# Substitutions in an antibody Fv against a bacterial DUF721 domain-containing protein

The target, a DUF721 domain-containing protein from bacteria: MHRRWMMPETIRGEMRPLGYLIELWASSLGIRKRLLEWRACCLWKEVVGEAIARHATAVGVQEGVLVVRVQSAPWRNELFFMKSDIVDKVNRKVGRKVIKDIRFIQ

The starting Fv, with VH and VL each numbered sequentially from its first residue: VH: QVQLQQSGPELVRPGVSVKISCKGSGYTITDHNMHWVKQSHAKSLEWIGVFLRLTGSANYNQKFKGRATMTVDKSSSTAYMELARLTSEDSAIYYCARNELDEDGQYYLKYWGQGTSVTVSS VL: DIVLTQSPASLAVSLGQRATISCRASESVIDGGINYLNWFQQKPGQPPKLLISAASKLESGVPARFIGSGSGTDFSLNIHPVEEDDTAMYFCQQDKSYPATFGGGTKLEIK

Backbone model:
């Protein structure tokens, strides 16, 4: 009889298994990480400006790398030279180091 | 035919600036990025930076950032590189170099100016 | 910055023999399956001239006796047969990562 009746809400100041607290903390960190990554993607257009944004679109973040689709080889080449400045601007606007690099894809 | 013609030799004192010109012919100067390269007396080559034709901005090697300024004047088909606060370590030959996009989508420094000798002496 | 180490610093080769110049990068210069390693020739009083791009792609107008090879961190330029006109400095250059960097150069002389 049974584990589902060990309901968390029934004990004031209740003991919770250490594993449960670790899972909550880890889930919160994972959600926050994804929110910061999403914000970094959303900041792309603001950081690079409208003229560049017409030629280059942020599509996601993979292991701290901002992935940007650019079909134009000349624009990929120019943006390559701007990576460091863009990374710095994005991280400053997010408020912490979320992005370590940019990868350009076709 | 693409040609890059640079300005003549410069003999200058420490602390002043020099501005080197690079006139491009046989192409439209704003259709390609222009790179600048330093070659010191010991033959070593150092990349100074690039003027980016699409945005009109420049990217500098950190070693030269704050001292080097790159510009392009479309009406005269001329690129410029100005280097400020010269010291004896800036005595070198300075080249402009234009990139070229190959059929595999890669950029290379294909066309070079003849070089501009800068001598900094006290 | 990616450091390129060339060896030897100079070499003297008899006319018609083989010259081999090596270039080692402090980290891989591969990106997207392409080696971002180029070779330049510089004759006295002249600017550098592109010989080879992407480790092994011969530039138009460059004689086929110039052969680039290698991948990742280890590259070589072979000149065979060596001709009198080959007296020059030779530089490797990487442009995978900026600042672009050059090797220290190799002086080739004909004995």
């Amino acid at each position: 009889m049974h584990r589902r009746w060990m309901m968390p809400e029934t004990i004031r100041g209740e003991m919770r298994p250490l594993g449960y607290l670790i899972e909550l903390w880890a889930s919160s960190l994972g959600i926050r990480k994804r929110l910061l990554e999403w914000r970094a993607c959303c900041l792309w257009k603001e950081v690079v400006g409208e003229a560049i944004a017409r030629h280059a679109t942020a599509v996601g973040v993979q292991e701290g790398v901002l992935v940007v689709r650019v079909q134009s080889a000349p624009w990929r080449n120019e943006l390559f030279f701007m990576k460091s400045d863009i990374v710095d601007k994005v991280n400053r606007k997010v408020g912490r180091k979320v992005i370590k690099d940019i990868r350009f894809i076709q | 035919q693409v040609q890059l013609q640079q300005s003549g030799p410069e003999l200058v004192r420490p602390g002043v600036s020099v501005k080197i010109s690079c006139k491009g012919s046989g192409y439209t100067i704003t259709d390609h990025n222009m790179h600048w390269v330093k070659q010191s007396h010991a033959k070593s080559l150092e990349w100074i930076g690039v003027f980016l034709r699409l945005t009109g901005s420049a990217n500098y090697n950190q070693k030269f950032k704050g001292r080097a300024t790159m510009t392009v004047d479309k009406s005269s088909s001329t690129a410029y590189m100005e280097l400020a606060r010269l010291t004896s370590e800036d005595s070198a030959i300075y080249y402009c170099a234009r990139n070229e996009l190959d059929e595999d989508g890669q950029y290379y420094l294909k066309y070079w100016g003849q070089g501009t000798s800068v001598t900094v002496s006290s | 910055d990616i450091v390129l180490t060339q060896s030897p610093a100079s070499l003297a080769v008899s006319l018609g023999q083989r010259a081999t110049i090596s270039c080692r990068a402090s980290e891989s210069v591969i990106d997207g399956g392409i080696n971002y390693l180029n070779w330049f020739q510089q004759k006295p009083g002249q600017p550098p001239k592109l010989l080879i791009s992407a480790a092994s792609k011969l530039e138009s107008g460059v004689p086929a006796r110039f052969i680039g090879s290698g991948s990742g961190t280890d590259f070589s330029l072979n000149i065979h047969p060596v001709e009198e006109d080959d007296t020059a400095m030779y530089f490797c250059q990487q442009d995978k990562s900026y600042p672009a960097t050059f090797g220290g150069g190799t002086k080739l002389e004909i004995k």

Every structure described here, and every gain, loss or lack of effect, was computed rather than measured.

Variant 1. VH Arg53→Tyr made the modelled interface deteriorate relative to the starting design, which served as the initial reference. Arg53, in CDR-H2, had formed a hydrogen bond to target Glu78 through its backbone, whereas the variant could not be placed reliably on the target. Tyrosine has the same backbone groups, so that bond alone did not explain the result. Removing a positive charge near the acidic Glu78 may have mattered, or the ring may have disturbed the loop.

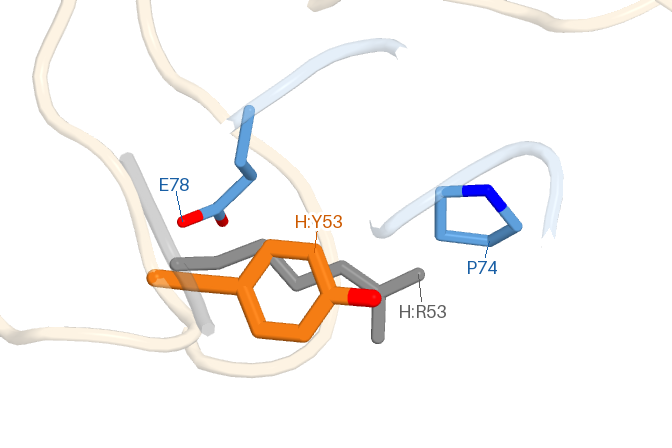
VH Arg53→Tyr laid onto the reference pose near target Pro74 and Glu78, with the old side chain in gray, the new one in orange and target residues in blue. Only one of the repeated predictions is pictured each time, with dashes for its possible hydrogen bonds; the description keeps to bonds found in a majority of the models.

Variant 2. With VH Leu52→Tyr, the Fv was expected to be a weaker binder than the reference. Leu52, also in CDR-H2, had rested against Glu78 and Phe81, which lie about a turn apart on a target helix. With tyrosine there, no dependable binding arrangement emerged. A long, rigid ring with a polar tip probably fitted poorly in a space that suited leucine.

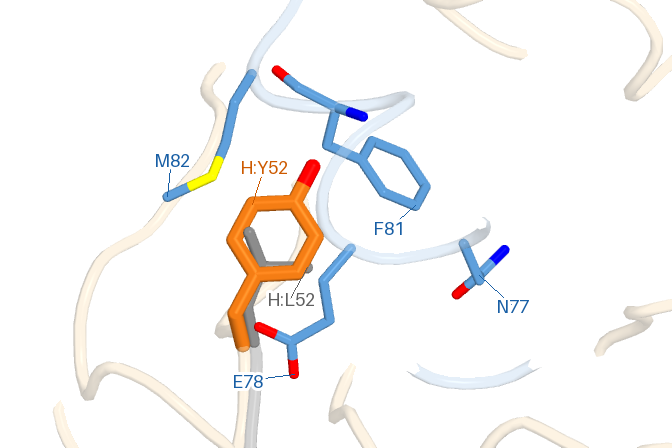
VH Leu52→Tyr superposed on the reference pose, with target Asn77, Glu78, Phe81 and Met82.

Variant 3. VH Leu54→Arg gave a predicted weaker binder. The side chain of this CDR-H2 leucine had lain against target Pro74, Trp75 and Glu78, while its backbone hydrogen-bonded to Glu78. The arginine variant's position on the target was uncertain. Although arginine can pair with glutamate, the proline and tryptophan rings offer a largely nonpolar surface, which a compact hydrocarbon side chain probably covered better.

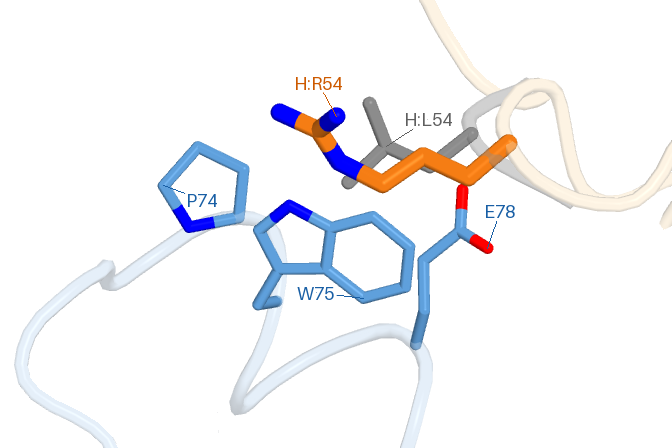
VH Leu54→Arg overlaid on the reference pose beside target Pro74, Trp75 and Glu78.

Variant 4. VL Lys96→Tyr caused the modelled interface to deteriorate. Lys96, in CDR-L3, had only grazed target Phe80, and the variant yielded no trustworthy model of the complex. A tyrosine could in principle stack against a phenylalanine, but there was no evidence of that here. So marginal an original contact did not account for the loss.

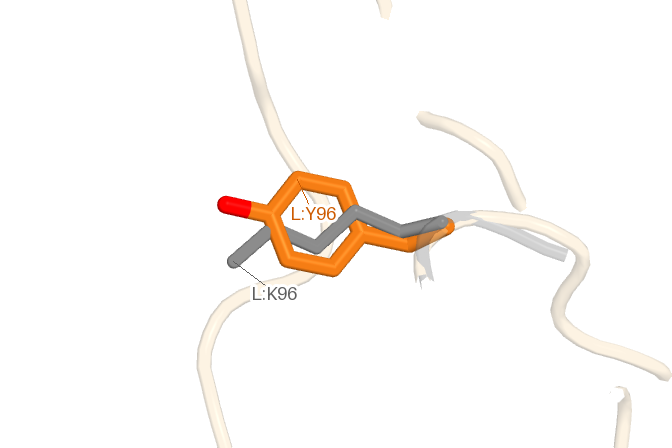
VL Lys96→Tyr laid onto the reference pose, with no target residue close enough to be drawn.

Variant 5. VH Leu52→Ala was expected to bind more weakly than the reference. Alanine keeps only a methyl group of the side chain that had met target Glu78 and Phe81, and the variant did not settle into a credible pose. The truncation probably left a gap against the helix. Since both a larger and a smaller residue had now fared worse, the position appeared to need a close fit.

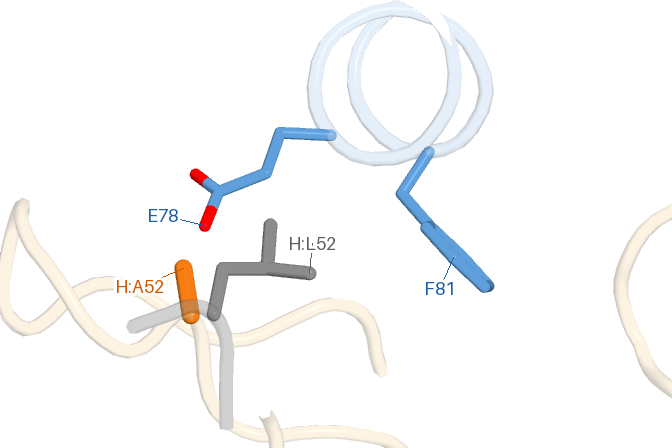
VH Leu52→Ala superposed on the reference pose, with target Glu78 and Phe81.

Variant 6. After VH Asn99→Gly, the modelled interface deteriorated. Asn99, at the base of CDR-H3, had made only glancing contact with target Asn77, and the glycine variant could not be docked with any certainty. Glycine removes an amide capable of hydrogen bonding and also gives the backbone more freedom. Either effect could have contributed, though the faint contact did not settle the matter.

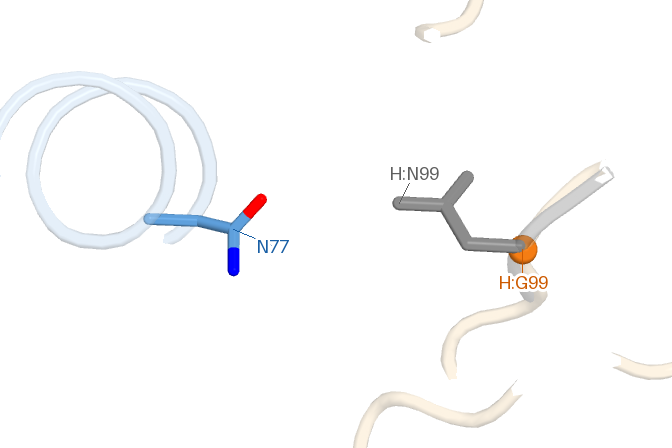
VH Asn99→Gly overlaid on the reference pose next to target Asn77.

Variant 7. VH Leu54→Met produced a design expected to be a weaker binder. The leucine's contacts with target Pro74, Trp75 and Glu78 gave way to an ill-defined complex. Methionine is hydrophobic and similar in volume, but it is unbranched and more flexible. This suggested that the patch rewarded the shape of leucine as well as its nonpolar character.

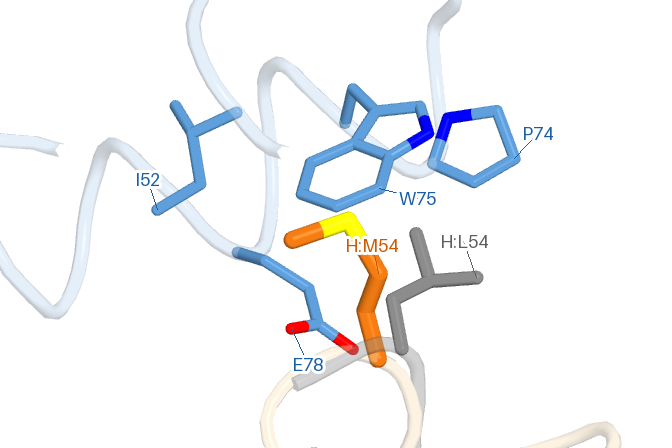
VH Leu54→Met laid onto the reference pose among target Ile52, Pro74, Trp75 and Glu78.

Variant 8. VH Arg53→Glu led to a deterioration of the modelled interface. Where the arginine's backbone had bonded to target Glu78, the variant offered no reliable geometry to inspect. The substitution reversed the charge of a residue close to a target carboxylate, so repulsion was plausible. The uncharged tyrosine had also done worse, however, which made the loss of arginine itself the more general explanation.

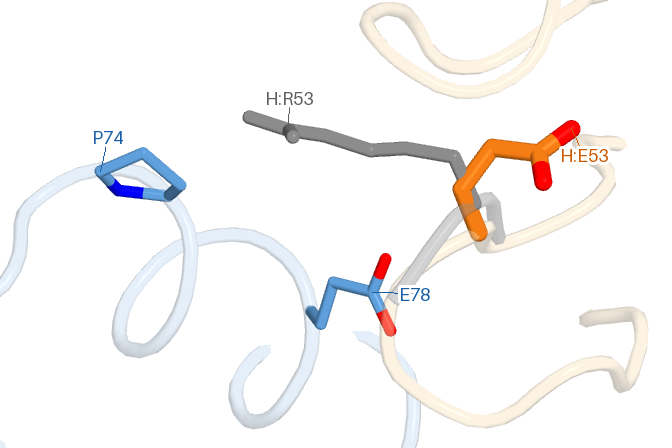
VH Arg53→Glu superposed on the reference pose, with target Pro74 and Glu78.

Variant 9. With VH Arg53→His, the prediction was for a weaker binder. The placement on the target was again unresolved, so the fate of the backbone bond to target Glu78 could not be judged. Histidine is shorter than arginine and mostly uncharged at neutral pH. Tyrosine, glutamate and histidine all lack arginine's long, positive side chain, which may have supported the loop or complemented the target's charge without a direct contact.

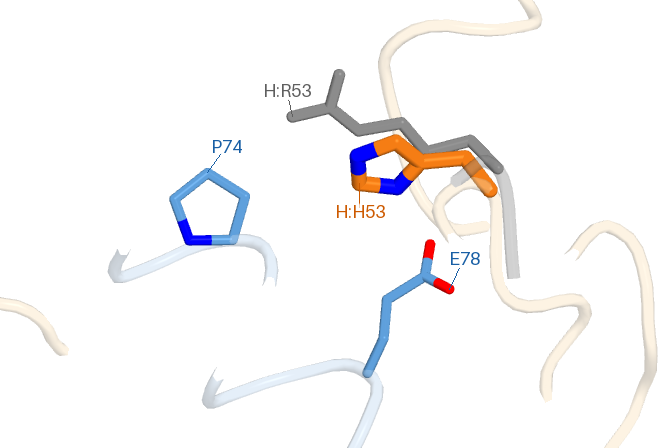
VH Arg53→His overlaid on the reference pose near target Pro74 and Glu78.

Variant 10. VH Leu54→Pro made the modelled interface deteriorate. Leucine had supplied both a side chain for target Pro74, Trp75 and Glu78 and a backbone bond to Glu78, whereas the proline variant had no convincing bound pose. Proline lacks a backbone NH and restricts loop geometry, which may have added to the cost. Like arginine and methionine, it also could not reproduce leucine's branched shape. The starting design remained the reference.

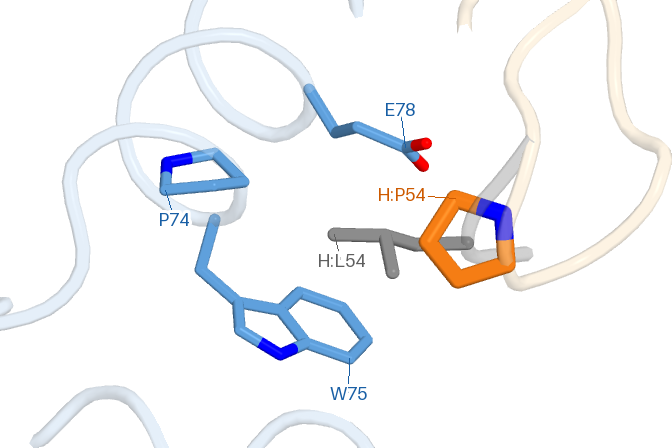
VH Leu54→Pro laid onto the reference pose beside target Pro74, Trp75 and Glu78.

Variant 11. With VL Asp95→Ile, the modelled interface improved greatly, and this variant became the reference. Asp95, in CDR-L3, had made no consistent contact with the target, and the isoleucine only brushed target Phe80. The larger changes appeared in the other chain. VH His35 came to rest against target Phe81, VH Thr55 added side-chain packing with target Glu78, and VH Asn99 formed a hydrogen bond to target Asn77. Meanwhile, VH Arg53 lost its backbone bond to Glu78, and VH Tyr107 no longer lay against Asn77. The benefit therefore seemed mostly indirect. Replacing a carboxylate with a hydrocarbon near the target's aromatic residues may have eased the cost of excluding water, or adjusted the loops so that VH seated better.

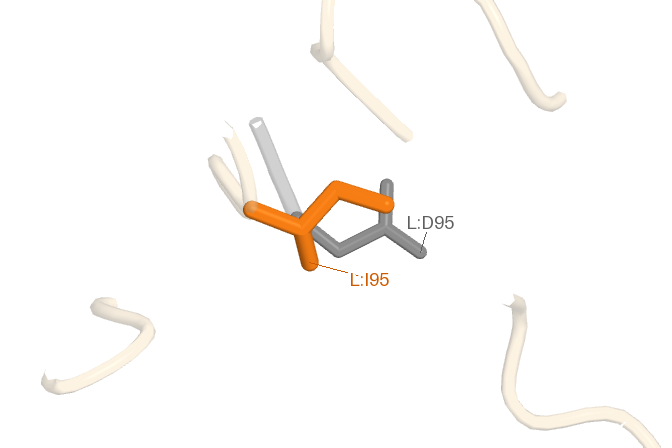
VL Asp95→Ile in close-up, with no target residue near enough to be drawn.

Variant 12. VL Tyr98→Val, made on the design carrying VL Ile95, was expected to be a stronger binder and became the new reference. In the preceding reference, this CDR-L3 tyrosine had lain against target Phe81 and Ser84 and hydrogen-bonded to the backbone of Ser84. Valine gave up the Ser84 contacts and nestled against both target Phe80 and Phe81. A small, branched hydrocarbon apparently matched these adjacent rings better than another ring did. Losing a hydrogen bond can be worthwhile when the nonpolar surfaces fit more closely.

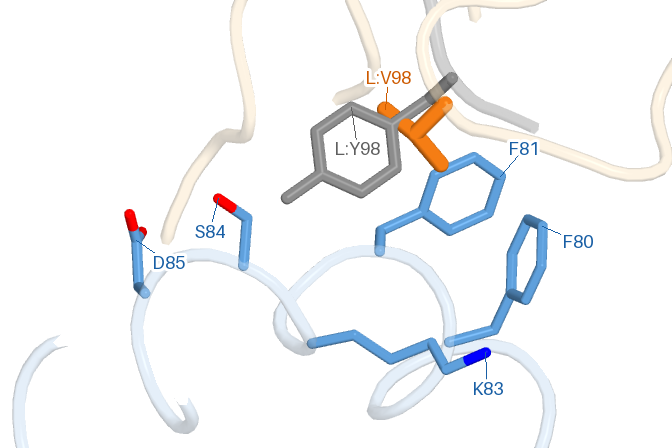
VL Tyr98→Val with target Phe80, Phe81, Lys83, Ser84 and Asp85.

Variant 13. VH Thr30→Ser left the modelled interface essentially unchanged from the reference, which now carried VL Ile95 and Val98. Neither residue at this CDR-H1 position made a persistent contact with the target. Serine keeps threonine's hydroxyl and drops only a methyl group, so a neutral result was consistent with a mild change outside the contact surface. The substitution was not retained.

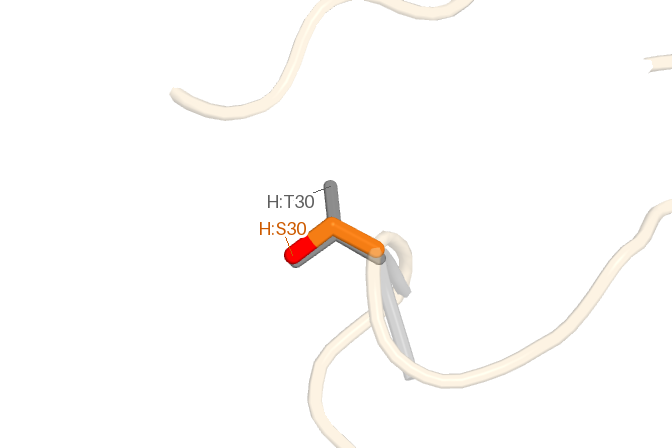
VH Thr30→Ser in close-up, with no target residue within drawing range.

Variant 14. VL Lys96→Tyr, this time alongside VL Ile95 and Val98, was expected to bind about as well as the reference and was not kept. Lysine and tyrosine each only skimmed target Phe80, so the ring gained no substantial contact. The same substitution had been unfavorable in the starting design. The improved interface may have been more tolerant of a peripheral change, and the contrast showed that an outcome can depend on the surrounding sequence.

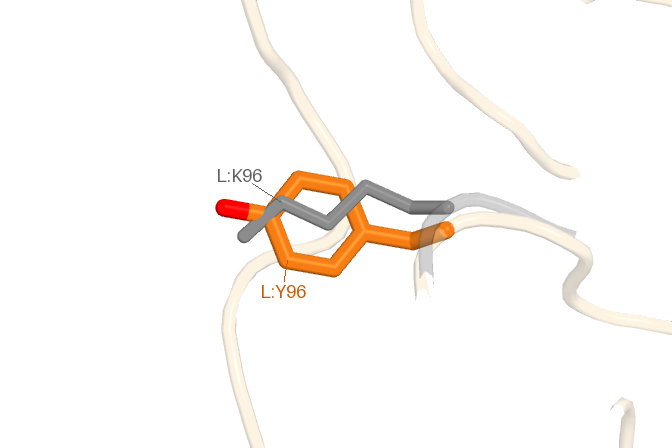
VL Lys96→Tyr in close-up, with no target residue close enough to appear.

Variant 15. VH Val50→Ile made no appreciable difference to the modelled interface. Both residues, at the start of CDR-H2, sat against target Phe81. Isoleucine preserves valine's branching next to the backbone and adds one carbon, which this side of the Phe81 ring seemed to accommodate without benefit. The reference kept its valine.

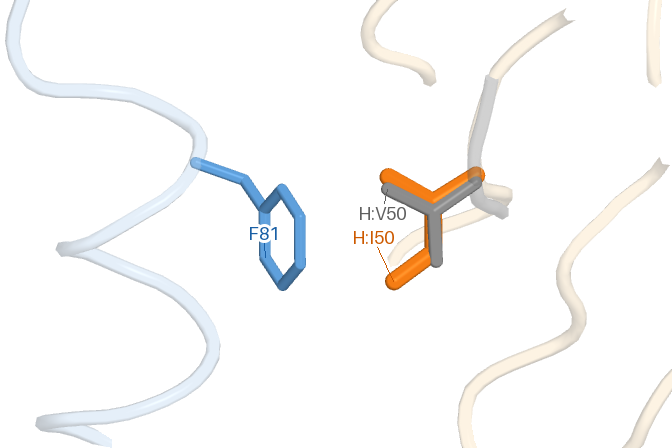
VH Val50→Ile beside target Phe81.

Variant 16. For VH Lys110→Gln, predicted binding was about the same as for the reference. This CDR-H3 position had no lasting contact with the target before or after the change. Exchanging a positive charge for a neutral amide apparently mattered little away from the contact surface, and the substitution was not carried forward.

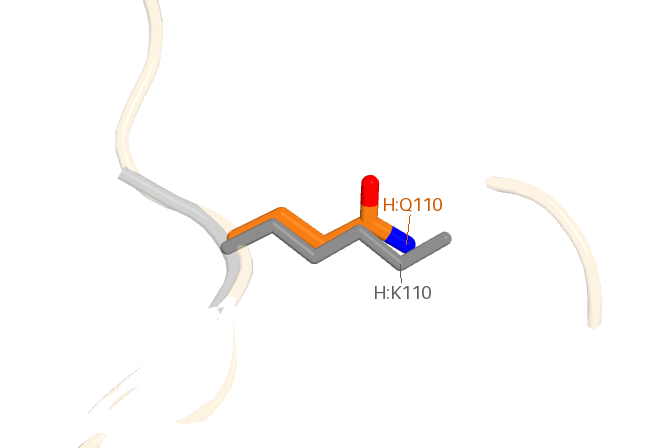
VH Lys110→Gln in close-up, with no target residue near enough to be shown.

Variant 17. VH Leu52→Ile caused the modelled interface to deteriorate sharply. Leucine had still been seated against target Glu78 and Phe81, but the isoleucine variant could not be positioned reliably. The two residues are isomers, with isoleucine branching one carbon closer to the backbone. That shift may have crowded the loop or left the target surface poorly covered. Together with the tyrosine and alanine results, it pointed to a requirement for leucine's particular shape.

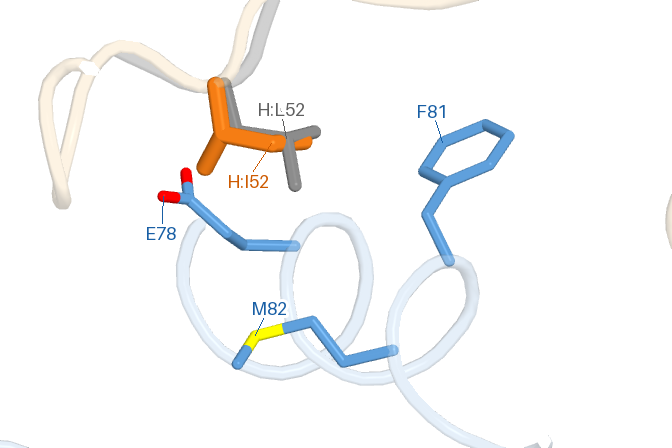
VH Leu52→Ile superposed on the reference pose, with target Glu78, Phe81 and Met82.

Variant 18. With VL Val98→Phe, the Fv was expected to be a much weaker binder. Valine had fitted closely against target Phe80 and Phe81, whereas phenylalanine made only slight contact with either, despite its greater size. The ring probably could not adopt a suitable orientation in the available space. Tyrosine had also been less favorable than valine here, although its hydroxyl could at least bond to the target backbone.

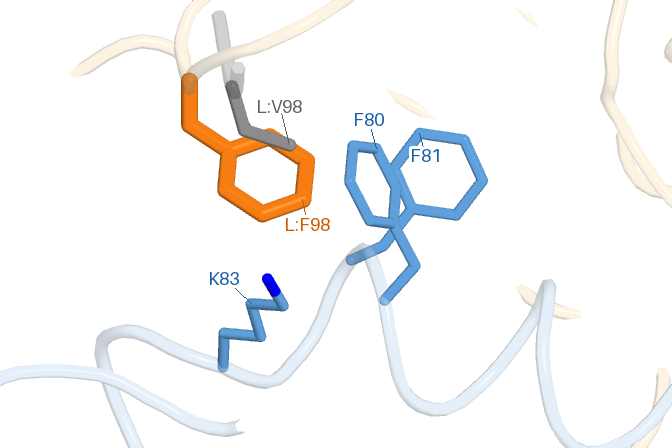
VL Val98→Phe with target Phe80, Phe81 and Lys83.

The best design overall was variant 12, which carried VL Asp95→Ile + Tyr98→Val with an unchanged VH. Its interface was modelled with confidence, and it was expected to be a much stronger binder than the starting design.

Its sequence: VH: QVQLQQSGPELVRPGVSVKISCKGSGYTITDHNMHWVKQSHAKSLEWIGVFLRLTGSANYNQKFKGRATMTVDKSSSTAYMELARLTSEDSAIYYCARNELDEDGQYYLKYWGQGTSVTVSS VL: DIVLTQSPASLAVSLGQRATISCRASESVIDGGINYLNWFQQKPGQPPKLLISAASKLESGVPARFIGSGSGTDFSLNIHPVEEDDTAMYFCQQIKSVPATFGGGTKLEIK

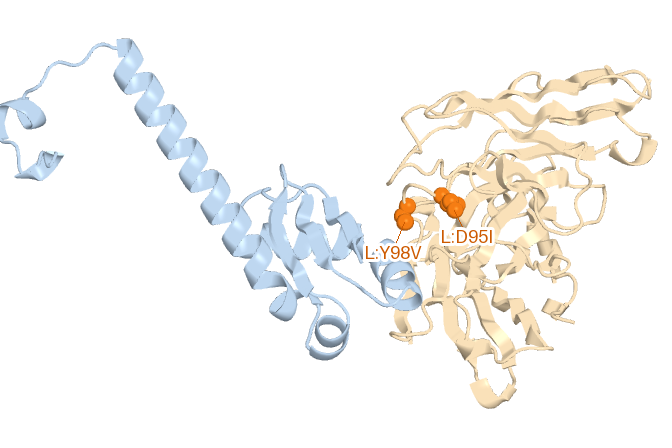
The whole final complex, with the target in pale blue, the Fv in pale orange and the side chains that differ from the start as orange spheres.

For this target, the predictions favored a close fit around the helical stretch from Pro74 to Phe81. Target Phe81 was surrounded by VH His35, Trp47, Val50, Leu52, Asn59 and Tyr107 and by VL Val98, with the last two also covering target Phe80. VH Leu54 lay over target Pro74, Trp75 and Glu78, supported by VH Thr55 at Trp75 and Glu78 and by VH Leu101 at Pro74 and Asn77. The polar anchors were hydrogen bonds from VH Asn33 and Asn99 to target Asn77, from the VH Leu54 backbone and Thr55 to target Glu78, and from VH Asn59 to the backbone of target Phe81.

Among the residues tried, the models preferred leucine at VH 52 and 54, the small, branched valine at VL 98, and nonpolar isoleucine over acidic aspartate at VL 95. They also favored keeping VH Arg53 and Asn99, although these were tested only in the starting design. Valine and isoleucine served equally at VH 50, and the changes at VH 30, VH 110 and VL 96 offered no gain. The predictions argued against an aromatic ring at VL 98, and against treating hydrophobic residues as interchangeable at VH 52 and 54, where even isoleucine and methionine, respectively, were unfavorable.